# Case Study: A Helical Minibinder Against a Bacterial DUF2283 Domain-Containing Protein

The target is a DUF2283 domain-containing protein from Bacteria.

Target sequence: MHSHDPKLIDSTRLACFSAVGDGMHVELAAEADGEVLVSFREDEALGLQVVLHGRSQDVVLSLADLKRAISLAESEVHRESFYD

Starting binder sequence: GEAEIVFEFEIPAEKFDEFFRLLRERYKDMLRRLKSEEAKKALKEAMKRRRYDIHLGGTVRISIPASEEALKRYAGELEEIIGEVIREILERLQ

The predicted pose of the binder on its target:
């Protein structure tokens, strides 16, 4: 059954944005179809969290892309009111 | 409805972190360059709701949403000042 073959991600993009009432978020998405692969957010109790979105198909992406997402998240995702 | 000011430019991917750090450092300078207190307030509100889209080819798109009224009154000044600071950062990163 080939519907369970891994999805190979050739190119990604990052988005960093503010969610109303929920602080800053970072999303790592597949460039080709916009599918969000990994998200980052801050939890009041647990700090910076990564969300590995549930799916039926394994996803394969470059380590460099993931590292950039983590770095951006550590830099930009926090409940600090720097711009208040 | 809501509107946005958009800045789109290129930076090497390995310099994304430095770019955003420098942008944060220059925030007080952006406030100082704005001529009116209303424009300063509009920048503060807009920056809390900002969006960055970053492509691995090095294209960065910054979207700064604000109320339509604030943008109608201050979009020119905001675009000019934020754009100037972005260009200065890009020159420093070269």

Every structure and every outcome below was computed rather than measured, so whether any of these designs really binds is unknown.

## Trial 1: Tyr27 to Lys

The first mutation replaced the binder's Tyr27, in helix 1, with lysine. Tyr27 lay against the target's Phe82 and Tyr83, and its side chain hydrogen-bonded to the backbone of Tyr83.

The result was a predicted loss, so the starting design remained the best design so far. The model could not place the lysine variant reliably, leaving its contacts unreadable. A likely reason is that a flexible, charged chain is a poor substitute for an aromatic ring beside two other aromatic residues.

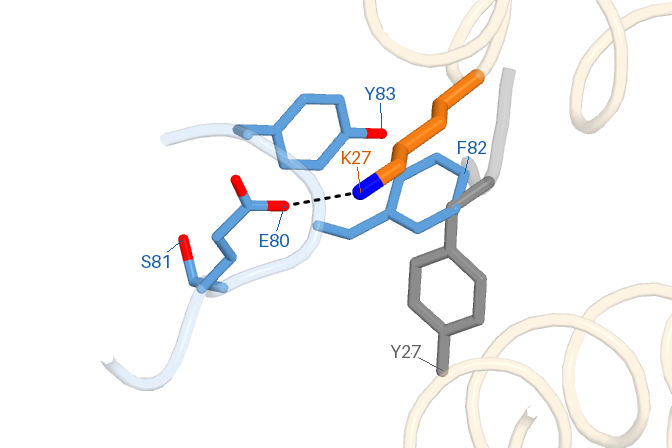
Tyr27 to Lys on the binder, with the old side chain gray, the new one orange, and the target's Glu80, Ser81, Phe82 and Tyr83 blue. The close-ups each come from a single predicted structure, whose polar contacts are dashed; a bond that most other predictions lack is treated as absent in the text.

## Trial 2: Lys48 to Tyr

Next came Lys48, in helix 2 of the binder, which was changed to tyrosine. The backbone of Lys48 hydrogen-bonded to the target's Ser18, while its side chain rested on Tyr83 and Asp84 and formed a salt bridge with Asp84.

By the model, the tyrosine version was less likely to bind, and Lys48 was kept. No trustworthy position for Tyr48 emerged. Tyrosine carries no positive charge, so the loss of the pairing with Asp84 may have contributed.

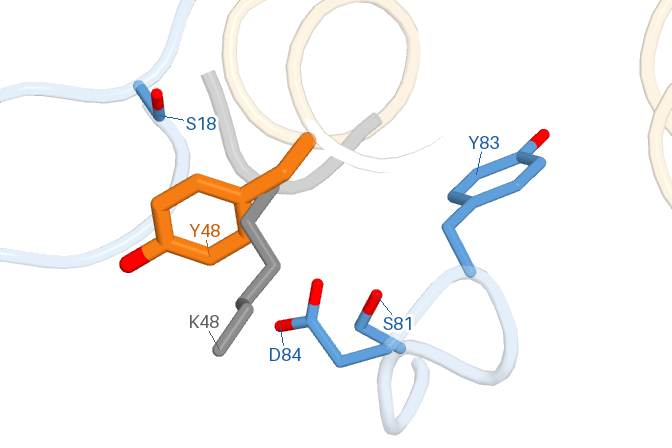
Lys48 to Tyr on the binder, near the target's Ser18, Ser81, Tyr83 and Asp84.

## Trial 3: Arg49 to Tyr

This mutation put tyrosine in place of Arg49, the neighboring residue in helix 2. Arg49 had no lasting contact with the target.

The outcome was a large predicted gain, and Tyr49 was carried forward in the best design so far. The new ring made only slight contact with the target's Ser18, and the binder's Tyr52 now also lay against Glu76. Such small changes do not explain the size of the gain.

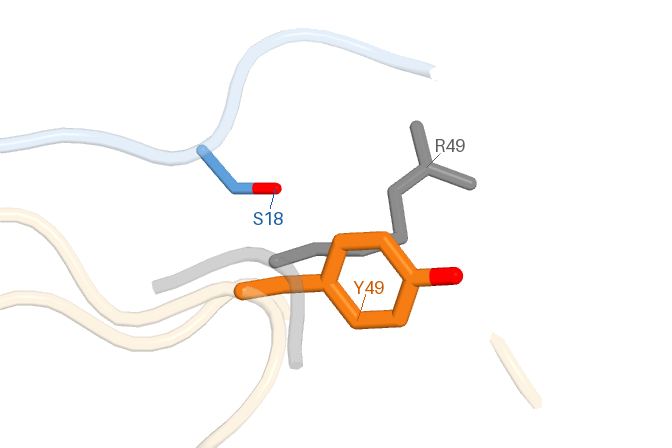
Arg49 to Tyr on the binder, near the target's Ser18.

## Trial 4: Leu56 to Arg

Leu56, in a loop of the binder, was replaced with arginine. The leucine had been resting on the target's Ser11.

The variant showed a predicted loss, and the best design so far kept Leu56. Yet Arg56 gained contacts: its side chain hydrogen-bonded to the backbone of Asp10 and formed a salt bridge with Asp65, and its backbone paired with that of Thr12. It also came close to the target's Arg68. Repulsion between the two positive charges may have offset part of the benefit, though the contacts alone do not settle the matter.

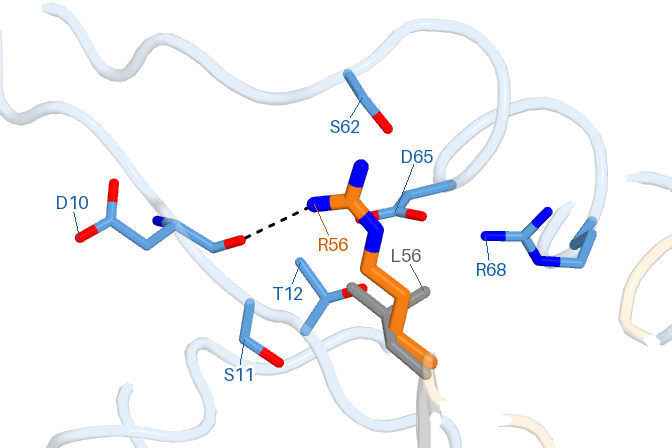
Leu56 to Arg on the binder, near the target's Asp10, Ser11, Thr12, Ser62, Asp65 and Arg68.

## Trial 5: His55 to Tyr

His55, in strand 2 of the binder, became tyrosine. The histidine lay against the target's Arg13 and hydrogen-bonded to Glu31.

A large predicted loss followed, and His55 stayed. The model offered no dependable placement for Tyr55. Tyrosine can also form hydrogen bonds, so polarity alone is not the answer; its greater size may have made it a poor fit between Arg13 and Glu31.

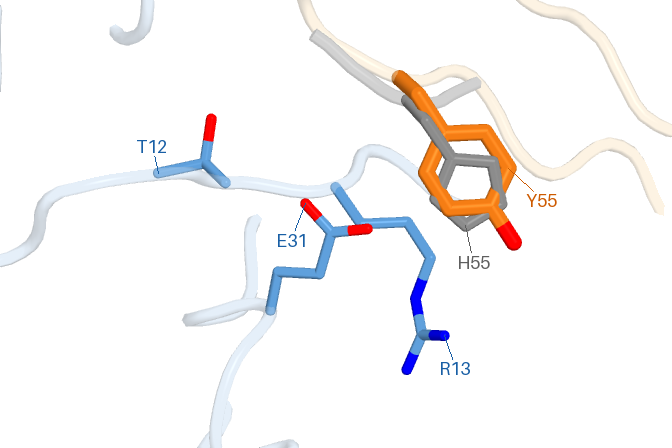
His55 to Tyr on the binder, near the target's Thr12, Arg13 and Glu31.

## Trial 6: Arg50 to Gln

Here the binder's Arg50, in the loop after helix 2, was changed to glutamine. Arg50 covered the target's Met24 and Tyr83 and formed a salt bridge with Glu76.

By the model, this variant was far less likely to bind, so the best design so far retained Arg50. Where Gln50 would sit remained unclear. Glutamine is neutral and cannot replace the salt bridge with Glu76, which may account for some of the loss in this sequence.

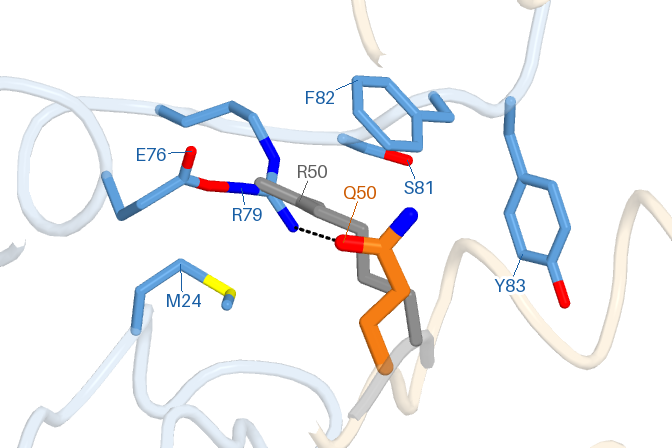
Arg50 to Gln on the binder, near the target's Met24, Glu76, Arg79, Ser81, Phe82 and Tyr83.

## Trial 7: Lys48 to Glu

Position 48 was tested again, this time with glutamate. In the best design so far, the steady contact of Lys48 was a hydrogen bond from its backbone to the target's Ser18.

The predicted loss was large, and Lys48 remained. Glu48 had no reliable modelled position. The mutation reversed the charge near the target's acidic Asp84, so repulsion is a plausible cause.

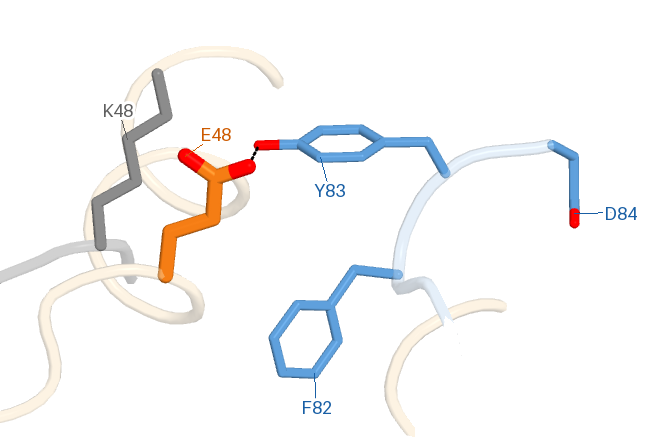
Lys48 to Glu on the binder, near the target's Phe82, Tyr83 and Asp84.

## Trial 8: Arg50 to Gln, Leu56 to Arg, Arg61 to Ile and Ser67 to Arg

Four mutations were made together in the binder. Arg50 touched the target's Met24 and Tyr83 and paired with Glu76, and Leu56 rested on Ser11. Arg61, in strand 3, and Ser67, in a loop, had no steady target contact.

Together they brought a predicted gain, and all four entered the best design so far. The backbone of Gln50 hydrogen-bonded to Arg79. Arg56 reached the backbone of Asp10, lay on Ser11 and paired with Thr12 through its backbone. Arg67 hydrogen-bonded to the backbone of Ser18, while Ile61 touched nothing on the target. Lys48 gained contacts with Arg79, Glu80 and Tyr83, although Arg24 and Tyr27 lost some of theirs with Phe82 and Tyr83.

Gln50 and Arg56 had each been unfavorable alone, so their effect appears to depend on the surrounding sequence. The gain cannot be assigned to any one mutation.

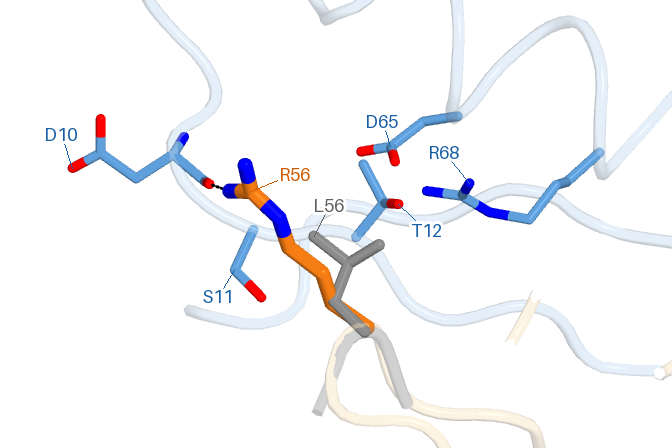
Leu56 to Arg on the binder, near the target's Asp10, Ser11, Thr12, Asp65 and Arg68.

## Trial 9: Val60 to Ser

Val60, in strand 3 of the binder, was replaced with serine. The valine had no steady contact with the target.

Even so, the model gave a large predicted loss, and Val60 was kept. The complex was no longer placed with confidence. Target contacts cannot explain this; a polar residue in place of a greasy one may have weakened the binder's own fold.

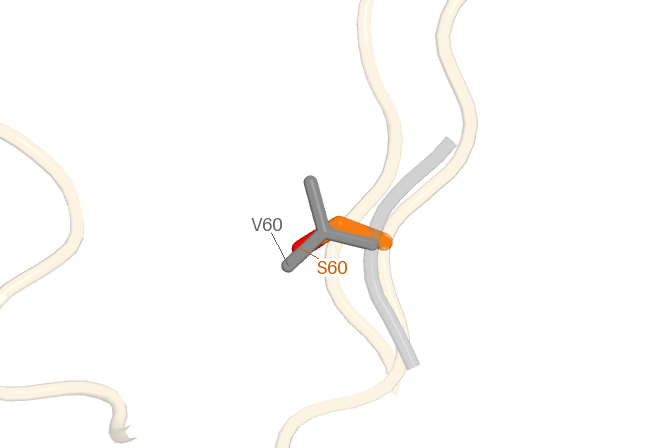
Val60 to Ser on the binder, with no target residue close enough to be drawn.

## Trial 10: Ile54 to Thr

Ile54, in strand 2 of the binder, became threonine. Its backbone paired with that of the target's Leu14, and its side chain lay against Leu72.

The variant was far less likely to bind, by the model, and the best design so far kept isoleucine. Thr54 could not be positioned reliably. Threonine is smaller and more polar, so weaker hydrophobic contact with Leu72 is a reasonable explanation.

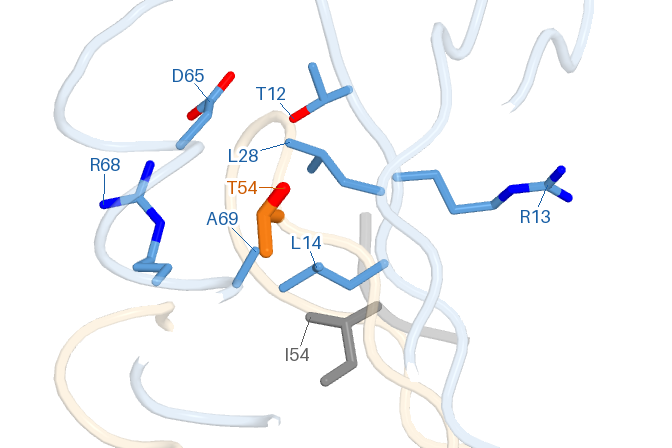
Ile54 to Thr on the binder, laid onto the earlier design's pose, near the target's Thr12, Arg13, Leu14, Leu28, Asp65, Arg68 and Ala69.

## Trial 11: Gln50 to Tyr

Gln50, which had entered with the group of four, was changed to tyrosine. Its listed contact was a hydrogen bond from its own backbone to the target's Arg79.

This produced a large predicted loss, and Gln50 stayed in place. The model did not settle on a position for Tyr50. Because the earlier contact came from the backbone, it does not directly explain the result, though the bulkier ring may have disturbed the loop.

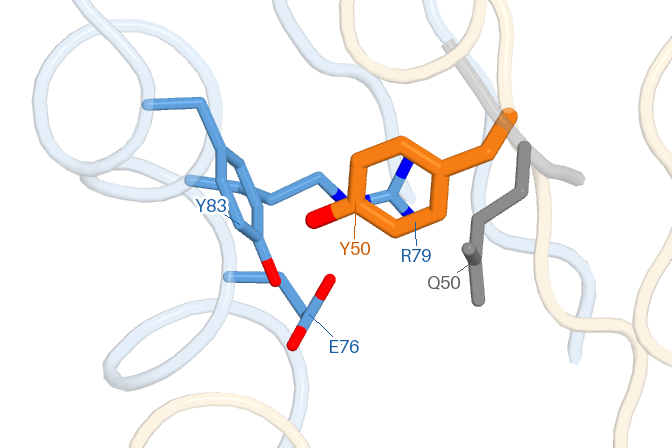
Gln50 to Tyr on the binder, laid onto the earlier design's pose, near the target's Glu76, Arg79 and Tyr83.

## Trial 12: Phe16 to Gln

In helix 1 of the binder, Phe16 was replaced with glutamine. The phenylalanine lay against the target's Arg68.

The mutation gave a predicted gain, and Gln16 joined the best design so far. Its contact with Arg68 was lighter than before, so added contact was not the cause. A polar side chain may simply be better suited to a place beside a charged residue.

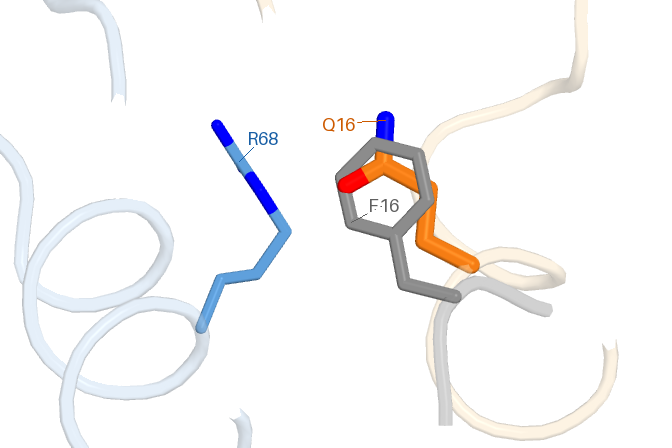
Phe16 to Gln on the binder, near the target's Arg68.

## Trial 13: Lys41 to Arg

Lys41, in helix 2 of the binder, was changed to arginine. It had no steady contact with the target.

The prediction was essentially unchanged, and the best design so far kept Lys41. Arg41 made no steady contact either. The swap preserved the positive charge at a site away from the target, which fits the neutral result.

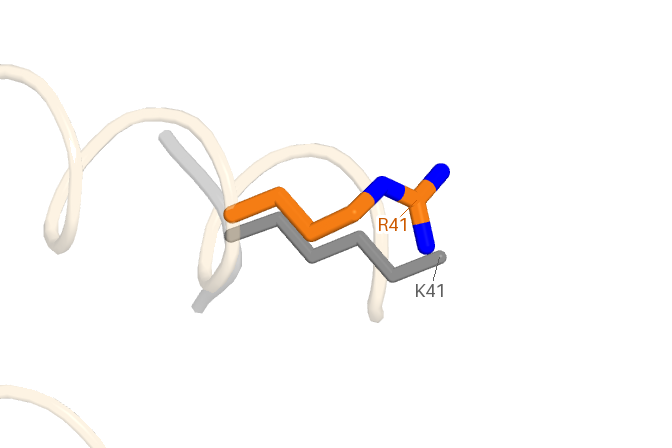
Lys41 to Arg on the binder, with no target residue close enough to be drawn.

## Trial 14: Tyr27 to Glu, Lys44 to Asn, Lys48 to Arg and Ile54 to Gln

This trial combined four mutations in the binder. Tyr27 lay on the target's Tyr83, and Lys44 lightly touched Tyr83 and Asp84. Lys48 hydrogen-bonded to Arg79 through its backbone, rested on Glu80 and Tyr83, and paired with Asp84. Ile54 paired with Leu14 through its backbone.

The combination led to a large predicted loss, and none of it was kept. No new contacts could be read with confidence. Replacing Tyr27 and Ile54 with polar or charged residues may have removed useful nonpolar surface, but the separate effects, including that of Arg48, remain unknown.

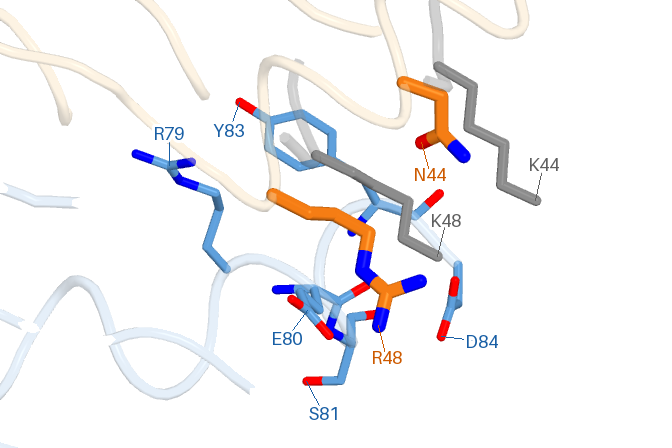
Lys48 to Arg and Lys44 to Asn on the binder, laid onto the earlier design's pose, near the target's Arg79, Glu80, Ser81, Tyr83 and Asp84.

## Trial 15: Tyr49 to Arg and Gln50 to Arg

Both mutations restored residues from the starting binder. Tyr49 had been lying against the target's Ser18, and the backbone of Gln50 hydrogen-bonded to Arg79.

The pair gave a predicted loss, so Tyr49 and Gln50 were retained. Arg49 had no steady contact, whereas Arg50 regained Met24, Tyr83 and the salt bridge with Glu76. Tyr27 and Ile54 also gained contacts, but Lys48 lost those with Arg79, Glu80 and Tyr83, and the binder's Arg51 came near the target's Arg13. The losses around Lys48 may have outweighed the gains, although the two mutations cannot be judged separately.

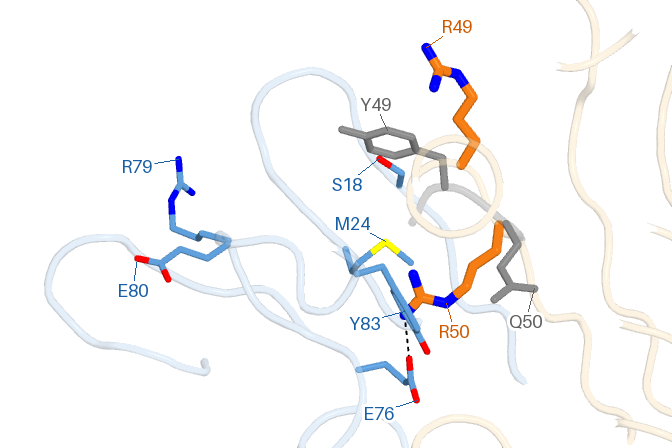
Gln50 to Arg and Tyr49 to Arg on the binder, near the target's Ser18, Met24, Glu76, Arg79, Glu80 and Tyr83.

## Trial 16: Glu2 to Met

Glu2, in a loop near the start of the binder, was replaced with methionine. It had no steady contact with the target.

The model predicted a loss, and Glu2 was kept. Met2 did not touch the target either. Elsewhere, Tyr49 gained contact with Glu80 and Ile54 with Leu72, while Arg56 lost Ser11. These shifts do not explain the result.

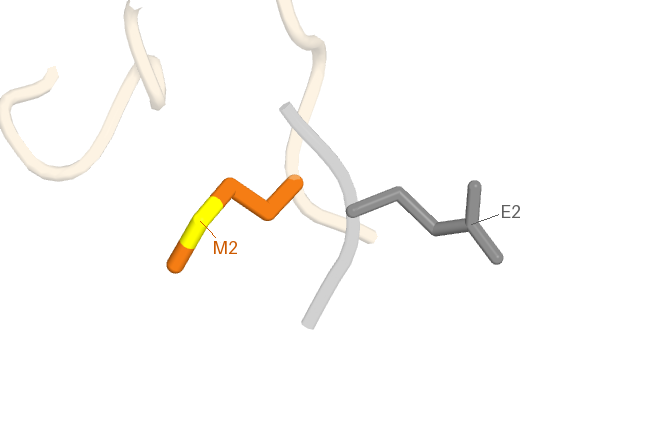
Glu2 to Met on the binder, with the old binder laid onto the new pose and no target residue close enough to be drawn.

## Trial 17: Arg24 to His and Arg56 to Ser

Two binder residues changed together. Arg24, in helix 1, formed a salt bridge with the target's Glu76 and lay on Phe82. Arg56, in the loop, hydrogen-bonded to the backbone of Asp10 and rested on Ser11.

This brought a predicted gain, and both mutations were carried forward. His24 hydrogen-bonded to Glu76 and Tyr83 and lay against Arg79, Phe82 and Tyr83. Ser56 paired with Thr12 through its backbone, and its side chain also bonded to the Thr12 backbone. Gln16 now hydrogen-bonded to the backbone of Arg68, and Tyr49 touched Glu80. Histidine's aromatic and polar character suits its mixed surroundings, but the trial does not separate its effect from that of Ser56.

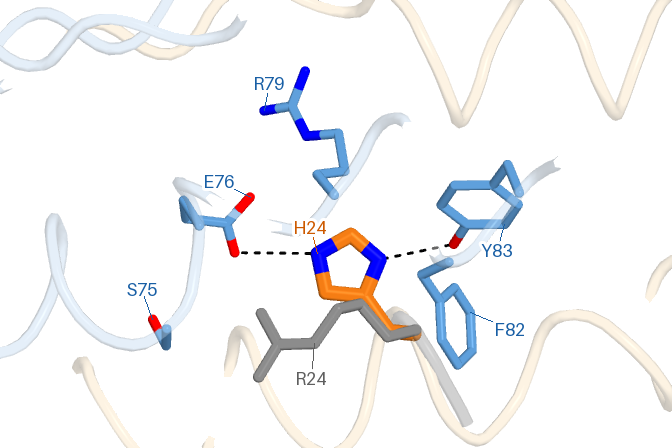
Arg24 to His on the binder, near the target's Ser75, Glu76, Arg79, Phe82 and Tyr83.

## Trial 18: Tyr52 to Lys

Tyr52, in strand 2 of the binder, was changed to lysine. Its backbone paired with that of the target's Cys16. The residue also lay against Cys16, Leu72, Glu76 and Arg79 and hydrogen-bonded to the last two.

The predicted loss was large, and the best design so far kept Tyr52. Lys52 preserved the backbone pairing and formed a salt bridge with Glu76, but it sat near the positively charged Arg79. Contacts by Gln16 with Arg68 and by Phe20 with Leu72 also disappeared. One salt bridge probably could not make up for the lost aromatic surface.

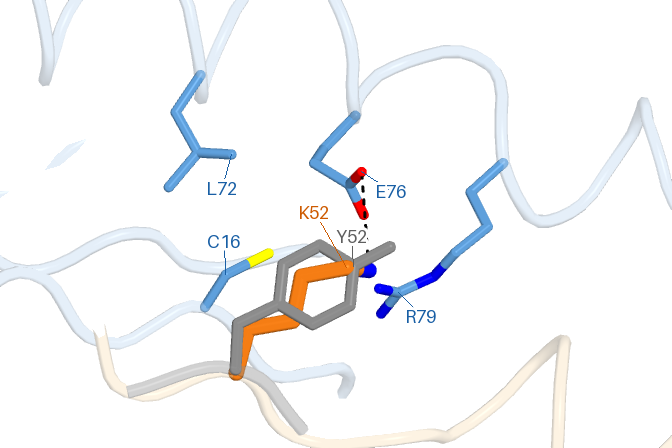
Tyr52 to Lys on the binder, near the target's Cys16, Leu72, Glu76 and Arg79.

## Trial 19: Tyr49 to Arg and His55 to Pro

The last trial changed two binder residues. Tyr49 lay against the target's Ser18 and Glu80; His55 touched Arg13 and Glu31 and hydrogen-bonded to Glu31.

By the model, the double variant was far less likely to bind, and neither mutation was kept. Its contacts could not be assigned reliably. Proline cannot supply histidine's side-chain hydrogen bond to Glu31, a plausible part of the loss, but the share due to Arg49 is unknown.

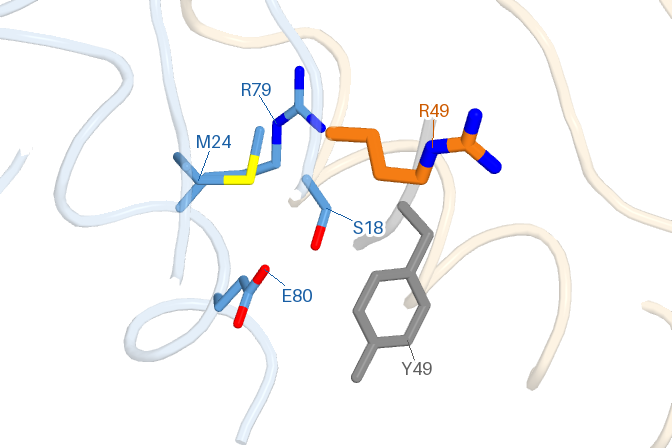
Tyr49 to Arg on the binder, laid onto the earlier design's pose, near the target's Ser18, Met24, Arg79 and Glu80.

## The Overall Best Design

The best design overall was the one reached with His24 and Ser56. It was predicted to be far better than the starting binder, and its modelled interface was confident.

Final binder sequence: GEAEIVFEFEIPAEKQDEFFRLLHERYKDMLRRLKSEEAKKALKEAMKYQRYDIHSGGTVIISIPAREEALKRYAGELEEIIGEVIREILERLQ

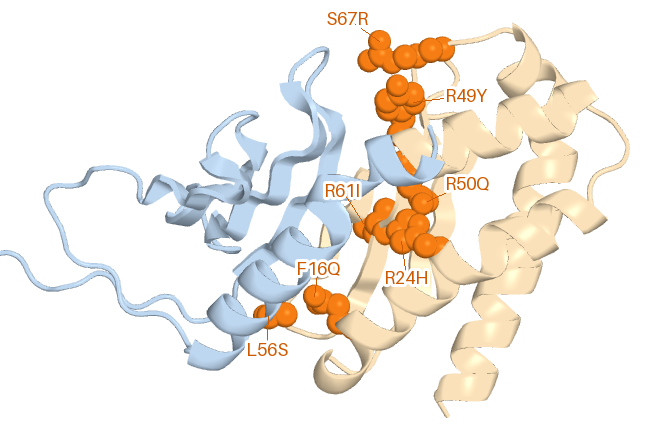
The whole final complex, with the target pale blue, the binder pale orange, and the side chains that differ from the start shown as orange spheres.

## What This Target Wants from a Binder

The predictions favor a binder that joins strand pairing to a largely aromatic and hydrophobic helical surface. In strand 2, Tyr52 and Ile54 pair with the target's Cys16 and Leu14 while their side chains cover nearby residues, including Leu72. Position 52 favors a tyrosine over a lysine, even when the lysine gains a salt bridge. Position 54 favors a greasy side chain; threonine was unfavorable alone, as was glutamine within a group.

In the same strand, His55 suits the space between Arg13 and Glu31. Tyrosine was unfavorable there, and so was proline when paired with another mutation.

On the helices, position 27 favors an aromatic residue beside Tyr83. Lysine at position 48 suits the acidic surroundings of Glu80 and Asp84, and glutamate there is best avoided. Arginine at 48 was tried only within a losing group, so it remains unresolved. Tyrosine at position 49 has strong support from its own trial, although its contacts do not fully explain why. Glutamine at position 16 was favored beside Arg68.

Other lessons depend on context. Gln50 lost alone but belonged to a winning group, and a bulky tyrosine there was unfavorable. Arg56 showed the same split, while Ser56 and His24 succeeded only as a pair. These choices are best tested together with their neighbors.

Finally, a residue that does not touch the target can still matter. Changes at Val60 and Glu2 were both unfavorable, whereas Lys41 tolerated a change to arginine. The predictions therefore favor protecting the binder's own framework and not judging a mutation by its count of new contacts alone.